# Substitutions in a minibinder against N-acetylmuramoyl-L-alanine amidase

The target is a bacterial N-acetylmuramoyl-L-alanine amidase.

Target sequence: MPPPLPRIIDHPSPSHDARPTDAGVDMVILHYTGMPTGEAALTRLCDPSAKVSAHYLIEEDGRLFRLVDEDRRAWHAGVSRWQDCDNCNHVSIGIELVNPGHEFGYRPFPSPQIDTVLALLSDIQGRWSVPASRFVGHSDVAPARKADPGPLFPWDRLARHGFGLWSARDGADPTPLARTGDRGAQVAAMQERLGALGYGLKPSGLYDHETEAVVRAFQMHWRPNSVTGVFDRGSGIILKDVLDRAQVRGGTGQF

Starting binder sequence: MSNVVEHYKKGDRYFMLLKTTNEEAEYDELKEDEYTFYDGKKMYPLTEEEAEEIKKLLEELAK

Co-folded model of the target and the binder:
């Protein structure tokens, strides 16, 4: 059972616009604020000159702020791609978790904060039907430039409540399969699998810096105990399992 | 969301120079870099010249 939804504190941001034509919401993107306090984060998200916003902000103590109505587009994902979506702002709800981030002291997300995330996601799913493959982090949709919500975010706990994909497979084998500078058909195959999950990565066959960033993003989300940017056997096991869970079984897999 | 160029902490209060580049913009596209000063309470949009002056001040205070 999800935790009860706390009282929503309305703190309206002027920073929003229309979603493209009746798109609706089919994606949730989790962020951390990366500022030393929630007050600084709220101030920035509501400053029209900053041109940044989110639908919700959740404090470390679990207080839930609504900044932008869900039917409006908030400005949180920036240049982004996930699956067949360019500019993920168009179709997503952005949720900012107060956390100082790496500059000011990245730390575990307190239990009250995550309880509120779970309650909010349950509430969102009452209004929208977000597929499991579309509960993602900012780092998933923009891996070259973003690292949030980072490896301490409990994606496994979200998945236990139906919010996202997770693999319980053992991903600990660190045997390298590919790394920056490598090339060939096996690199292209690995890139293709990451692309099939949703990453904006083409199967070039060259393990370049973009590929490394995507591997780091994948690891932070699904294999957070060791984020190396090296595609290892453990990462491959987890990726295959997550892909299997993402697919609707019924034939050729055409969707 | 954070693009902190420089900061100064006095007690529990933060003073921050923030920068958003086109590469890091959360909105669609910026025509130019944007700068903001946070005084611990309020955000103030800055010109590039003002941002450079604030950066120097914060660097001196942080020494």
């Amino acid at each position: 059972m999800p935790p009860p939804l706390p009282r929503i504190i309305d703190h309206p941001s002027p920073s929003h616009d229309a979603r493209p034509t009746d798109a609706g919401v089919d994606m949730v993107i989790l962020h951390y604020t990366g500022m030393p306090t929630g007050e600084a984060a709220l101030t920035r998200l509501c400053d029209p000159s900053a041109k940044v916003s989110a639908h919700y902000l959740i404090e470390e103590d679990g207080r839930l702020f609504r900044l932008v109505d869900e039917d409006r587009r908030a400005w949180h994902a920036g240049v982004s791609r996930w699956q067949d979506c360019d500019n993920c702002n168009h179709v997503s709800i952005g949720i900012e978790l107060v956390n100082p981030g790496h500059e000011f002291g990245y730390r575990p997300f307190p239990s009250p904060q995550i309880d509120t995330v779970l309650a909010l996601l349950s509430d969102i799913q009452g209004r929208w039907s977000v597929p499991a493959s579309r509960f993602v982090g900012h780092s998933d949709v923009a891996p070259a430039r973003k690292a949030d919500p980072g490896p301490l975010f409990p994606w496994d706990r979200l998945a236990r409540h139906g919010f996202g994909l997770w693999s319980a497979r053992d991903g600990a084998d660190p045997t390298p399969l590919a790394r920056t500078g490598d090339r060939g058909a096996q690199v292209a195959a690995m890139q293709e699998r990451l692309g099939a999950l949703g990453y904006g990565l083409k199967p070039s066959g060259l393990y370049d810096h973009e590929t490394e960033a995507v591997v780091r993003a994948f690891q932070m989300h699904w294999r957070p105990n060791s984020v190396t940017g090296v595609f290892d056997r453990g990462s491959g096991i987890i990726l295959k399992d997550v892909l299997d869970r993402a697919q609707v079984r019924g034939g050729t897999g055409q969707f | 969301m954070s693009n902190v160029v420089e900061h100064y902490k006095k007690g529990d209060r933060y003073f921050m120079l923030l920068k958003t580049t086109n590469e890091e913009a959360e909105y669609d596209e910026l025509k130019e870099d944007e700068y903001t000063f946070y005084d611990g309470k309020k955000m103030y949009p800055l010109t590039e010249e003002e941002a450079e002056e604030i950066k120097k001040l914060l660097e001196e205070l942080a020494k």

All structures and binding outcomes described here are predicted by computation, and none has been measured.

## p.Thr20Asp

Binder Thr20, in strand 2, hydrogen-bonds to target Arg44, so how does a negatively charged aspartate fare in its place?

The variant is predicted to bind worse, and the starting design remains the running best. No reliable placement on the target emerges, so contacts cannot explain why this plausible charge pairing disappoints.

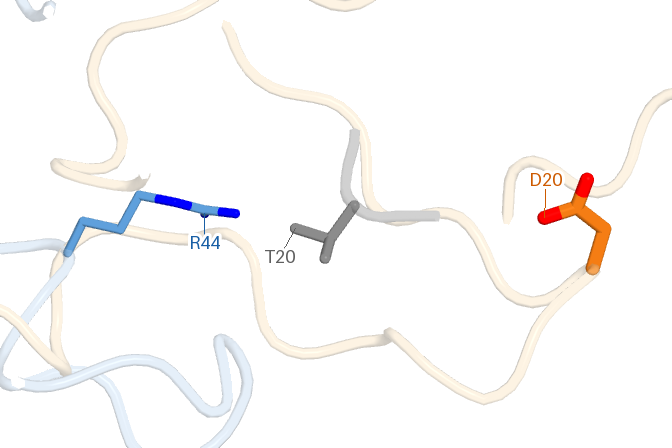
The p.Thr20Asp variant laid onto the earlier pose beside target Arg44, with the old side chain gray, the new one orange and the target blue. Each close-up shows one of several predicted models, with close polar atoms joined by dashes; a bond that most other predictions lack is treated as absent in the text.

## p.Leu18Phe/p.Ala25Ser

Binder Leu18, in strand 2, rests against target Met35 and Arg44, while loop residue Ala25 grazes target Gly78, Val79 and Arg145. What happens when they become phenylalanine and serine?

The pair is far superior by the score, and both substitutions enter the running best. Phe18 keeps the same partners, and Ser25 brushes target Lys51, Gly78 and Val79. The larger ring may fill the space by Met35 and Arg44 more fully, but neither substitution can be credited alone.

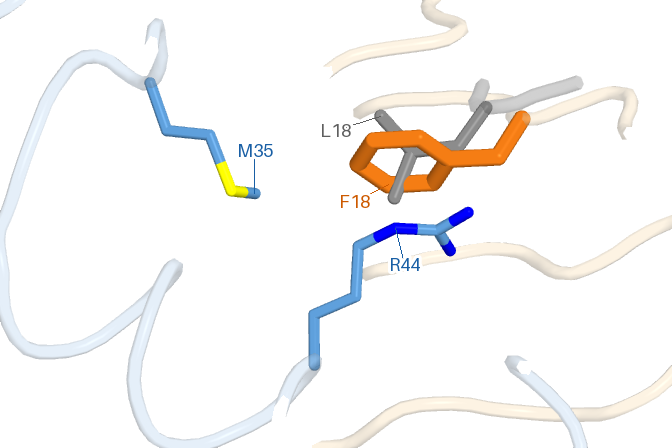
Binder p.Leu18Phe with target Met35 and Arg44.

## p.Tyr14Leu

Can leucine stand in for binder Tyr14, which lies against target Pro36 from strand 2?

The substitution is predicted to be harmful and is dropped. Leu14 still touches Pro36, but a branched side chain probably matches the proline ring less well than a flat aromatic face does.

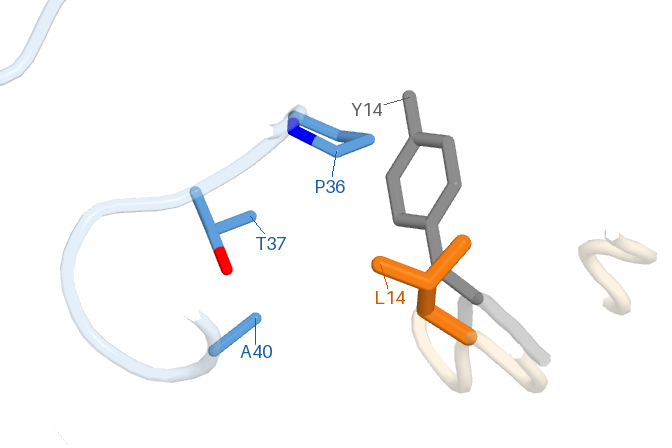
Binder p.Tyr14Leu with target Pro36, Thr37 and Ala40.

## p.Glu26Lys

Binder loop residue Glu26 forms salt bridges with target Arg145 and Lys146, hydrogen-bonds to Gly78 and Asn89, and touches Val52 and His76. What does reversing its charge with lysine do?

The result is inferior by the score, so Glu26 stays. Lys26 merely leans on target Gly78 and Val79, and contacts rearrange elsewhere, including around binder Met1. Losing the acid that paired with the target's positive side chains is a likely cause.

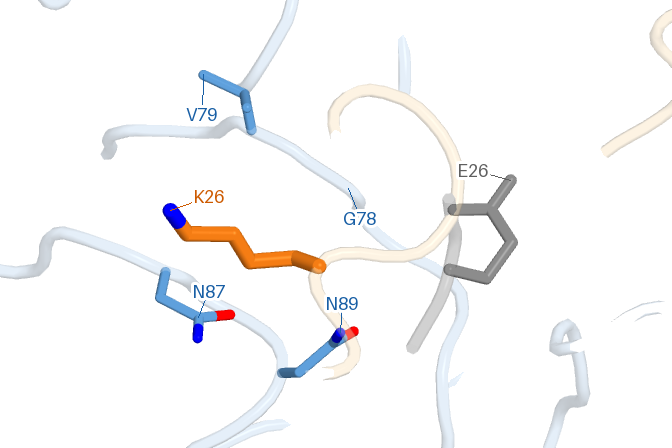
Binder p.Glu26Lys near target Gly78, Val79, Asn87 and Asn89, with the old binder laid onto the new pose.

## p.Tyr27Asn

In the same binder loop, Tyr27 touches target Trp75. Does it matter if asparagine replaces it?

The change is predicted to be harmless, though with no gain it is not carried forward. Asn27 still reaches Trp75, which suggests the ring is dispensable here. Binder Met1 and Ser2 gain backbone hydrogen bonds, perhaps offsetting packing lost by binder Glu26.

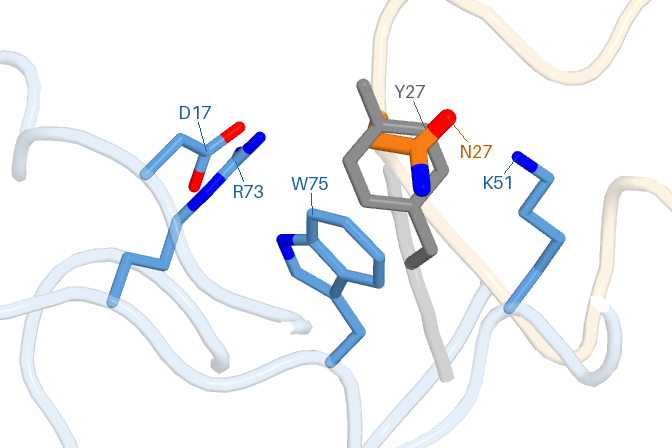
Binder p.Tyr27Asn near target Lys51, Arg73 and Trp75, with the old binder laid onto the new pose.

## p.Tyr38Pro

Binder Tyr38, in strand 3, sits against Ala40 and Thr43 of a target helix. What follows from putting proline there?

The variant is predicted to bind far worse and is discarded. Its position on the target is uncertain. Proline removes the aromatic side chain, probably costing the helix contact, and its lack of a backbone NH may also disturb the strand.

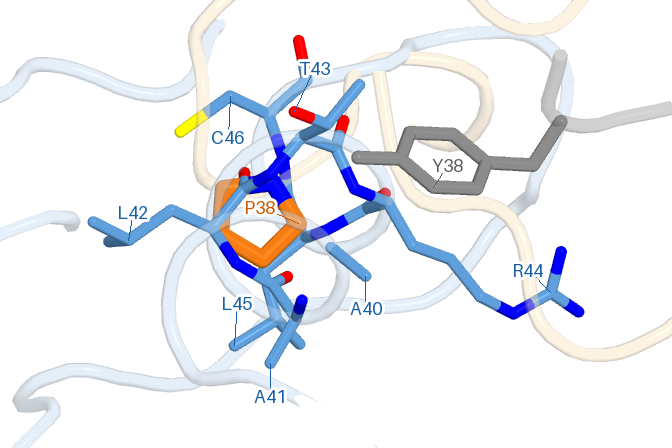
The p.Tyr38Pro variant laid onto the earlier pose, with target Ala40 through Cys46.

## p.Glu34Leu

Binder Glu34, also in strand 3, lies against target Lys51. How does an uncharged leucine compare?

Leucine is predicted to be helpful and joins the running best. Leu34 keeps the Lys51 contact. Lysine has a long hydrocarbon stem beneath its charge, which may be why a nonpolar neighbor suits it.

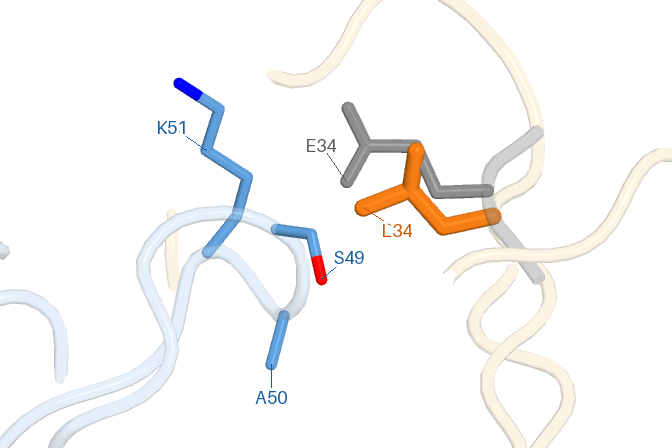
Binder p.Glu34Leu with target Ser49, Ala50 and Lys51.

## p.Thr20Asp in a new background

Binder Thr20 still hydrogen-bonds to target Arg44. What does aspartate do now that the binder carries Phe18, Ser25 and Leu34?

This time predicted binding is about the same, and Thr20 is retained. Asp20 forms a salt bridge with Arg44, whose benefit may be cancelled by the cost of stripping water from the charges. The effect of this substitution evidently depends on the surrounding sequence.

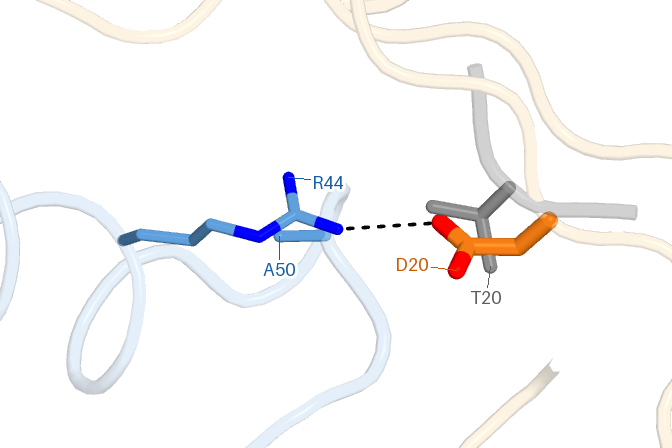
Binder p.Thr20Asp with target Arg44 and Ala50.

## p.His7Phe/p.Pro45Ala

Binder His7, in strand 1, hydrogen-bonds to target Glu103 and touches Phe104, while binder Pro45, in strand 4, meets target Ser49. What if they become phenylalanine and alanine?

The combination is far inferior by the score, and neither is kept. The binder shifts, bringing Phe7 against target Pro151, Leu152, Pro224, Asn225 and Val227 and leaving Ala45 without a consistent partner. The old contacts may have held the binder in position, though the two effects cannot be separated.

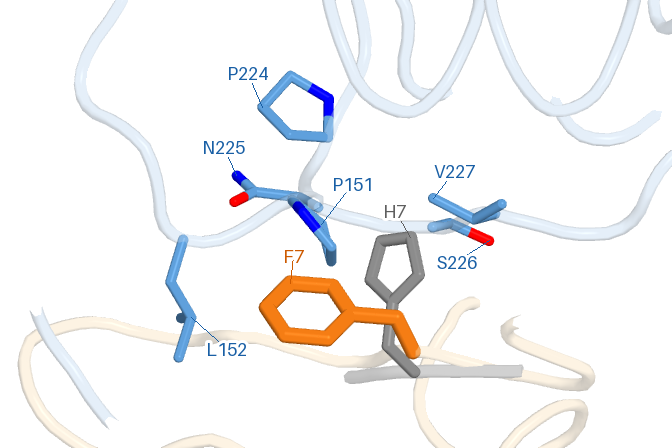
Binder p.His7Phe near target Pro151, Leu152 and Pro224 through Val227, with the old binder laid onto the new pose.

## p.Met43Lys

From strand 4, binder Met43 contacts target Thr43, Arg44 and Asp47. How does lysine fare among these mixed charges?

It is predicted to be very harmful, so methionine stays. Lys43 reaches the same residues but brings a positive charge close to Arg44, making repulsion a likely explanation. Binder His7 also loses its hydrogen bond to target Glu103.

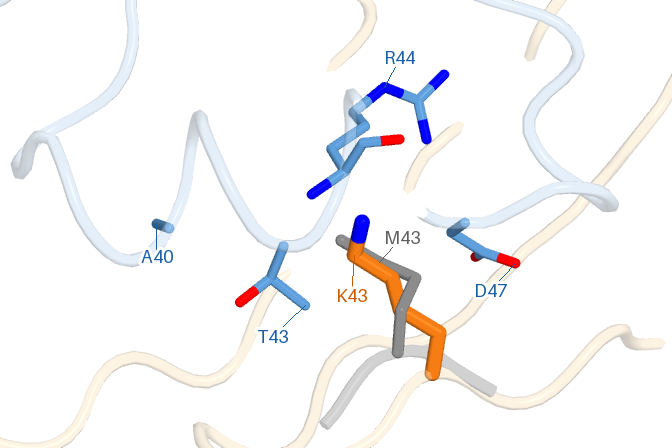
Binder p.Met43Lys with target Ala40, Thr43, Arg44 and Asp47.

## p.Tyr38Lys

Could the long chain of lysine take over from binder Tyr38 against target Ala40 and Thr43?

Predicted binding is much worse, and the running best is unchanged. The complex cannot be modelled with confidence, but a flexible, charged chain is plausibly a poor replacement for a broad ring on this helix.

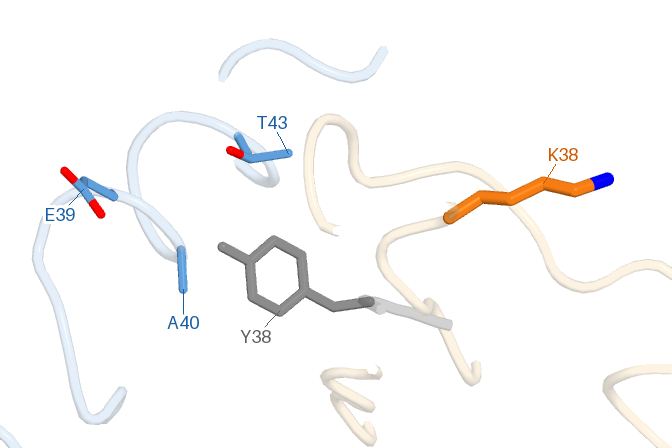
The p.Tyr38Lys variant laid onto the earlier pose, with target Glu39, Ala40 and Thr43.

## p.Tyr38Gln

What about neutral glutamine where binder Tyr38 meets target Ala40 and Thr43?

This variant is also far inferior by the score and is set aside, again without a dependable placement. Since proline, lysine and glutamine fare alike, loss of the tyrosine seems a better explanation than charge or backbone strain alone.

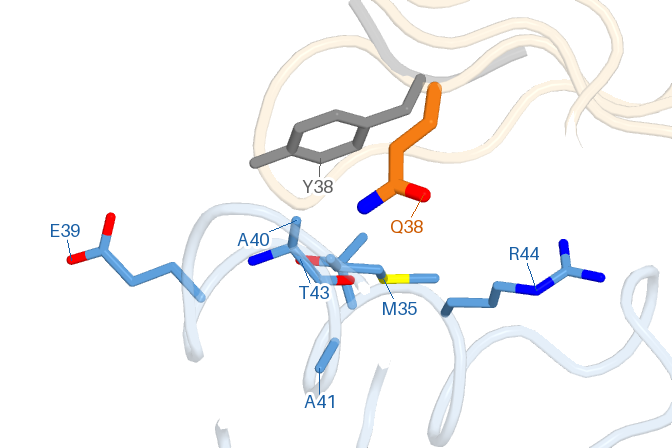
The p.Tyr38Gln variant laid onto the earlier pose, with target residues including Ala40, Thr43 and Arg44.

## p.Tyr27Phe/p.Tyr38Gln

Binder Tyr27 now touches target Lys51 and Trp75, and binder Tyr38 covers target Ala40 and Thr43. What results from pairing phenylalanine at 27 with glutamine at 38?

Together they are predicted to be very harmful and are not adopted. No trustworthy bound arrangement appears. Gln38 did similar damage alone, so it probably accounts for the result, which says little about Phe27.

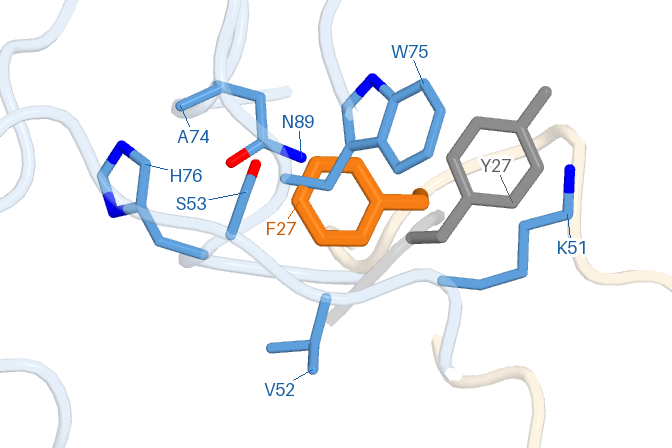
Binder p.Tyr27Phe near target Lys51, Trp75 and His76, with the variant laid onto the earlier pose.

## p.Glu26Ile

Binder Glu26 pairs with target Lys146, hydrogen-bonds through its backbone to Gly78 and Asn89, and touches Val52 and His76. Does nonpolar isoleucine suit this site?

The variant is predicted to bind worse and is left behind. Ile26 trades those contacts for target Trp75, while binder Tyr27 loses both target Lys51 and Trp75. As with lysine, removing the acid appears to unseat the loop.

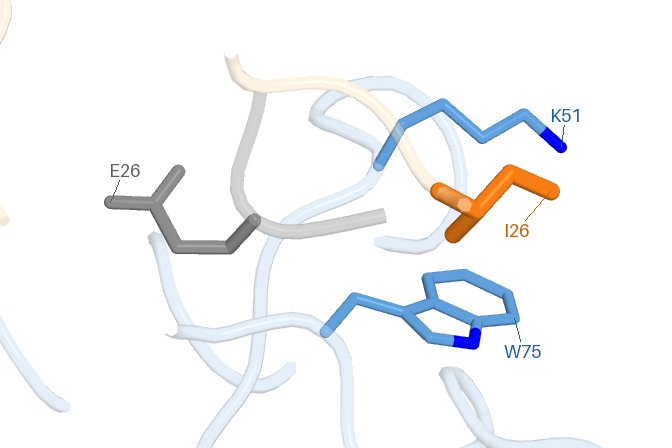
Binder p.Glu26Ile near target Lys51 and Trp75, with the old binder laid onto the new pose.

## p.Asn22Pro

Binder loop residue Asn22 has no lasting contact with the target. Does proline there make a difference?

The variant is superior by the score and becomes the running best. Pro22 has no steady partner either, but binder Glu24 gains a backbone hydrogen bond to target Arg145, and binder Leu34 reaches target Ala50. Binder Ser2 and Thr20 lose their hydrogen bonds to target Gly34 and Arg44. Proline may stiffen the loop in a useful shape, though the contacts do not settle the reason.

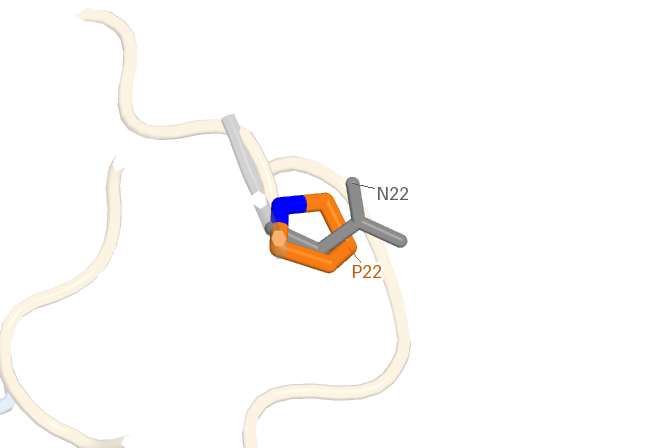
Binder p.Asn22Pro, with no target residue near enough to draw.

## p.Glu26Trp/p.Asp28Leu

Binder Glu26 forms salt bridges with target Arg145 and Lys146. Its loop neighbor Asp28 pairs with target Arg73, touches Gly78 and hydrogen-bonds to Asn87. How do tryptophan and leucine, respectively, fare here?

The pair is predicted to bind far worse and is rejected. Where this binder would sit is unclear. Removing both acids probably leaves the target's positive groups without partners, although the share of each substitution is unknown.

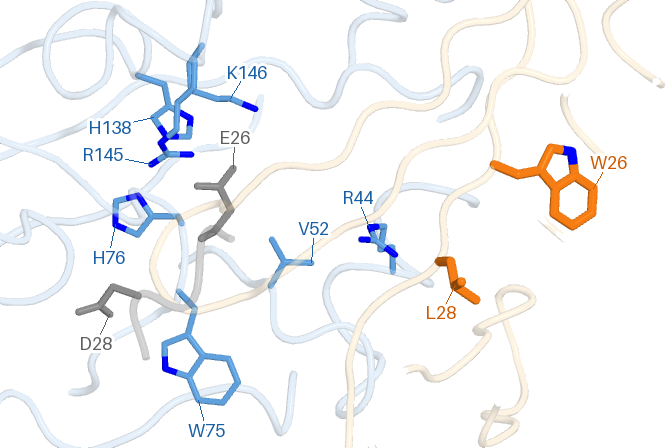
The p.Glu26Trp/p.Asp28Leu variant laid onto the earlier pose, with target residues including Trp75, His76, Arg145 and Lys146.

## p.Phe18Trp/p.Glu24Gly

Binder Phe18 lies against target Met35 and Arg44, and the backbone of binder loop residue Glu24 hydrogen-bonds to target Arg145. What comes of tryptophan at 18 and glycine at 24?

The variant is about level by the score, so the running best stands. Trp18 keeps the same partners, Gly24 only skims Arg145, and binder Met1 gains a backbone hydrogen bond to target Lys146. Both substitutions may be tolerated, or their effects may cancel.

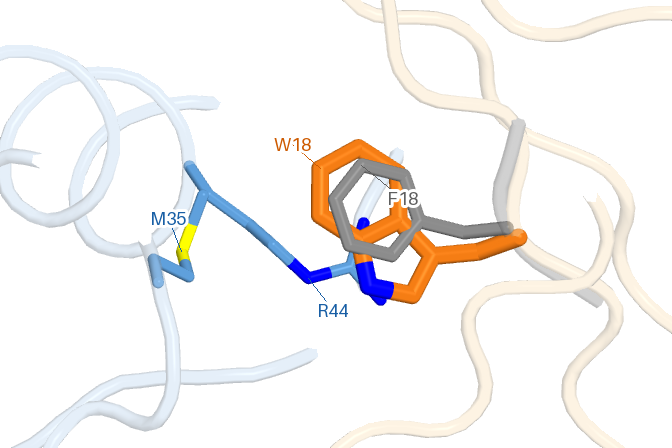
Binder p.Phe18Trp with target Met35 and Arg44.

## p.Met16Val

Binder Met16, in strand 2, spans target Met35, Pro36 and Phe104. What happens with the shorter valine?

The substitution is predicted to be harmless but brings no advantage and is not kept. Val16 holds Pro36 and Phe104 and gives up Met35. Binder Val4 gains contact with target Glu103, while binder Glu29 loses a salt bridge to target Arg73. A smaller nonpolar side chain seems sufficient here.

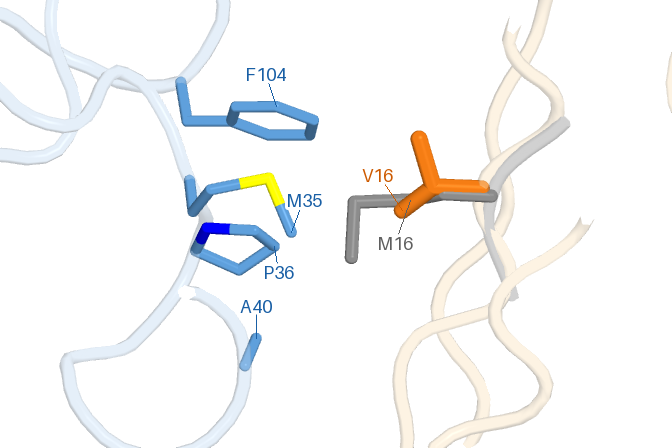
Binder p.Met16Val with target Met35, Pro36, Ala40 and Phe104.

## p.Leu18Phe/p.Asn22Pro/p.Ala25Ser/p.Glu34Leu

The best design overall carries these four substitutions. It is predicted to bind far better than the start, and its interface is modelled with confidence.

Final binder sequence: MSNVVEHYKKGDRYFMLFKTTPEESEYDELKEDLYTFYDGKKMYPLTEEEAEEIKKLLEELAK

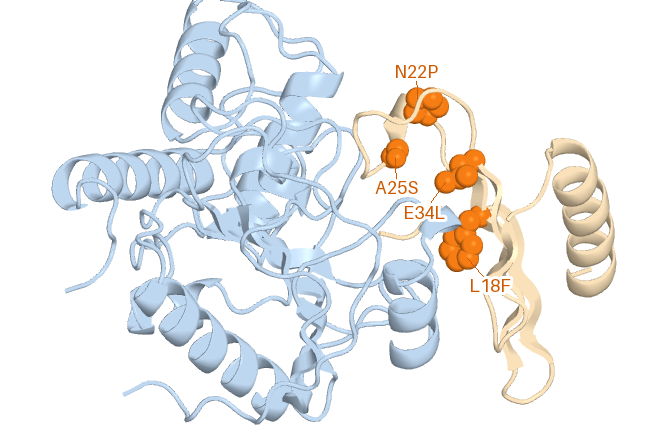
The whole final complex, with the target pale blue, the binder pale orange and side chains that differ from the start as orange spheres.

For this target, the predictions favor binder strands that present aromatic and nonpolar side chains. Tyr38 covers target Ala40 and Thr43, uncharged Met43 lies beside target Arg44, Tyr14 meets target Pro36, and Leu34 rests on target Ala50 and Lys51. Binder Phe18, against target Met35 and Arg44, is favored in combination with binder Ser25.

In the binder loop, they favor proline at 22 and an acid at 26 facing target Arg145 and Lys146. Keeping binder Asp28 opposite target Arg73 also looks prudent, as does keeping binder His7 and Pro45, though that evidence comes only from paired substitutions. Binder positions 16 and 27 accept some smaller residues.

The predictions argue against replacing binder Tyr38 with proline or a flexible polar chain, trading Tyr14 for leucine, placing a positive charge at 43, or removing the acid at 26. An added acid at binder position 20 offers no predicted gain, even when it forms a salt bridge.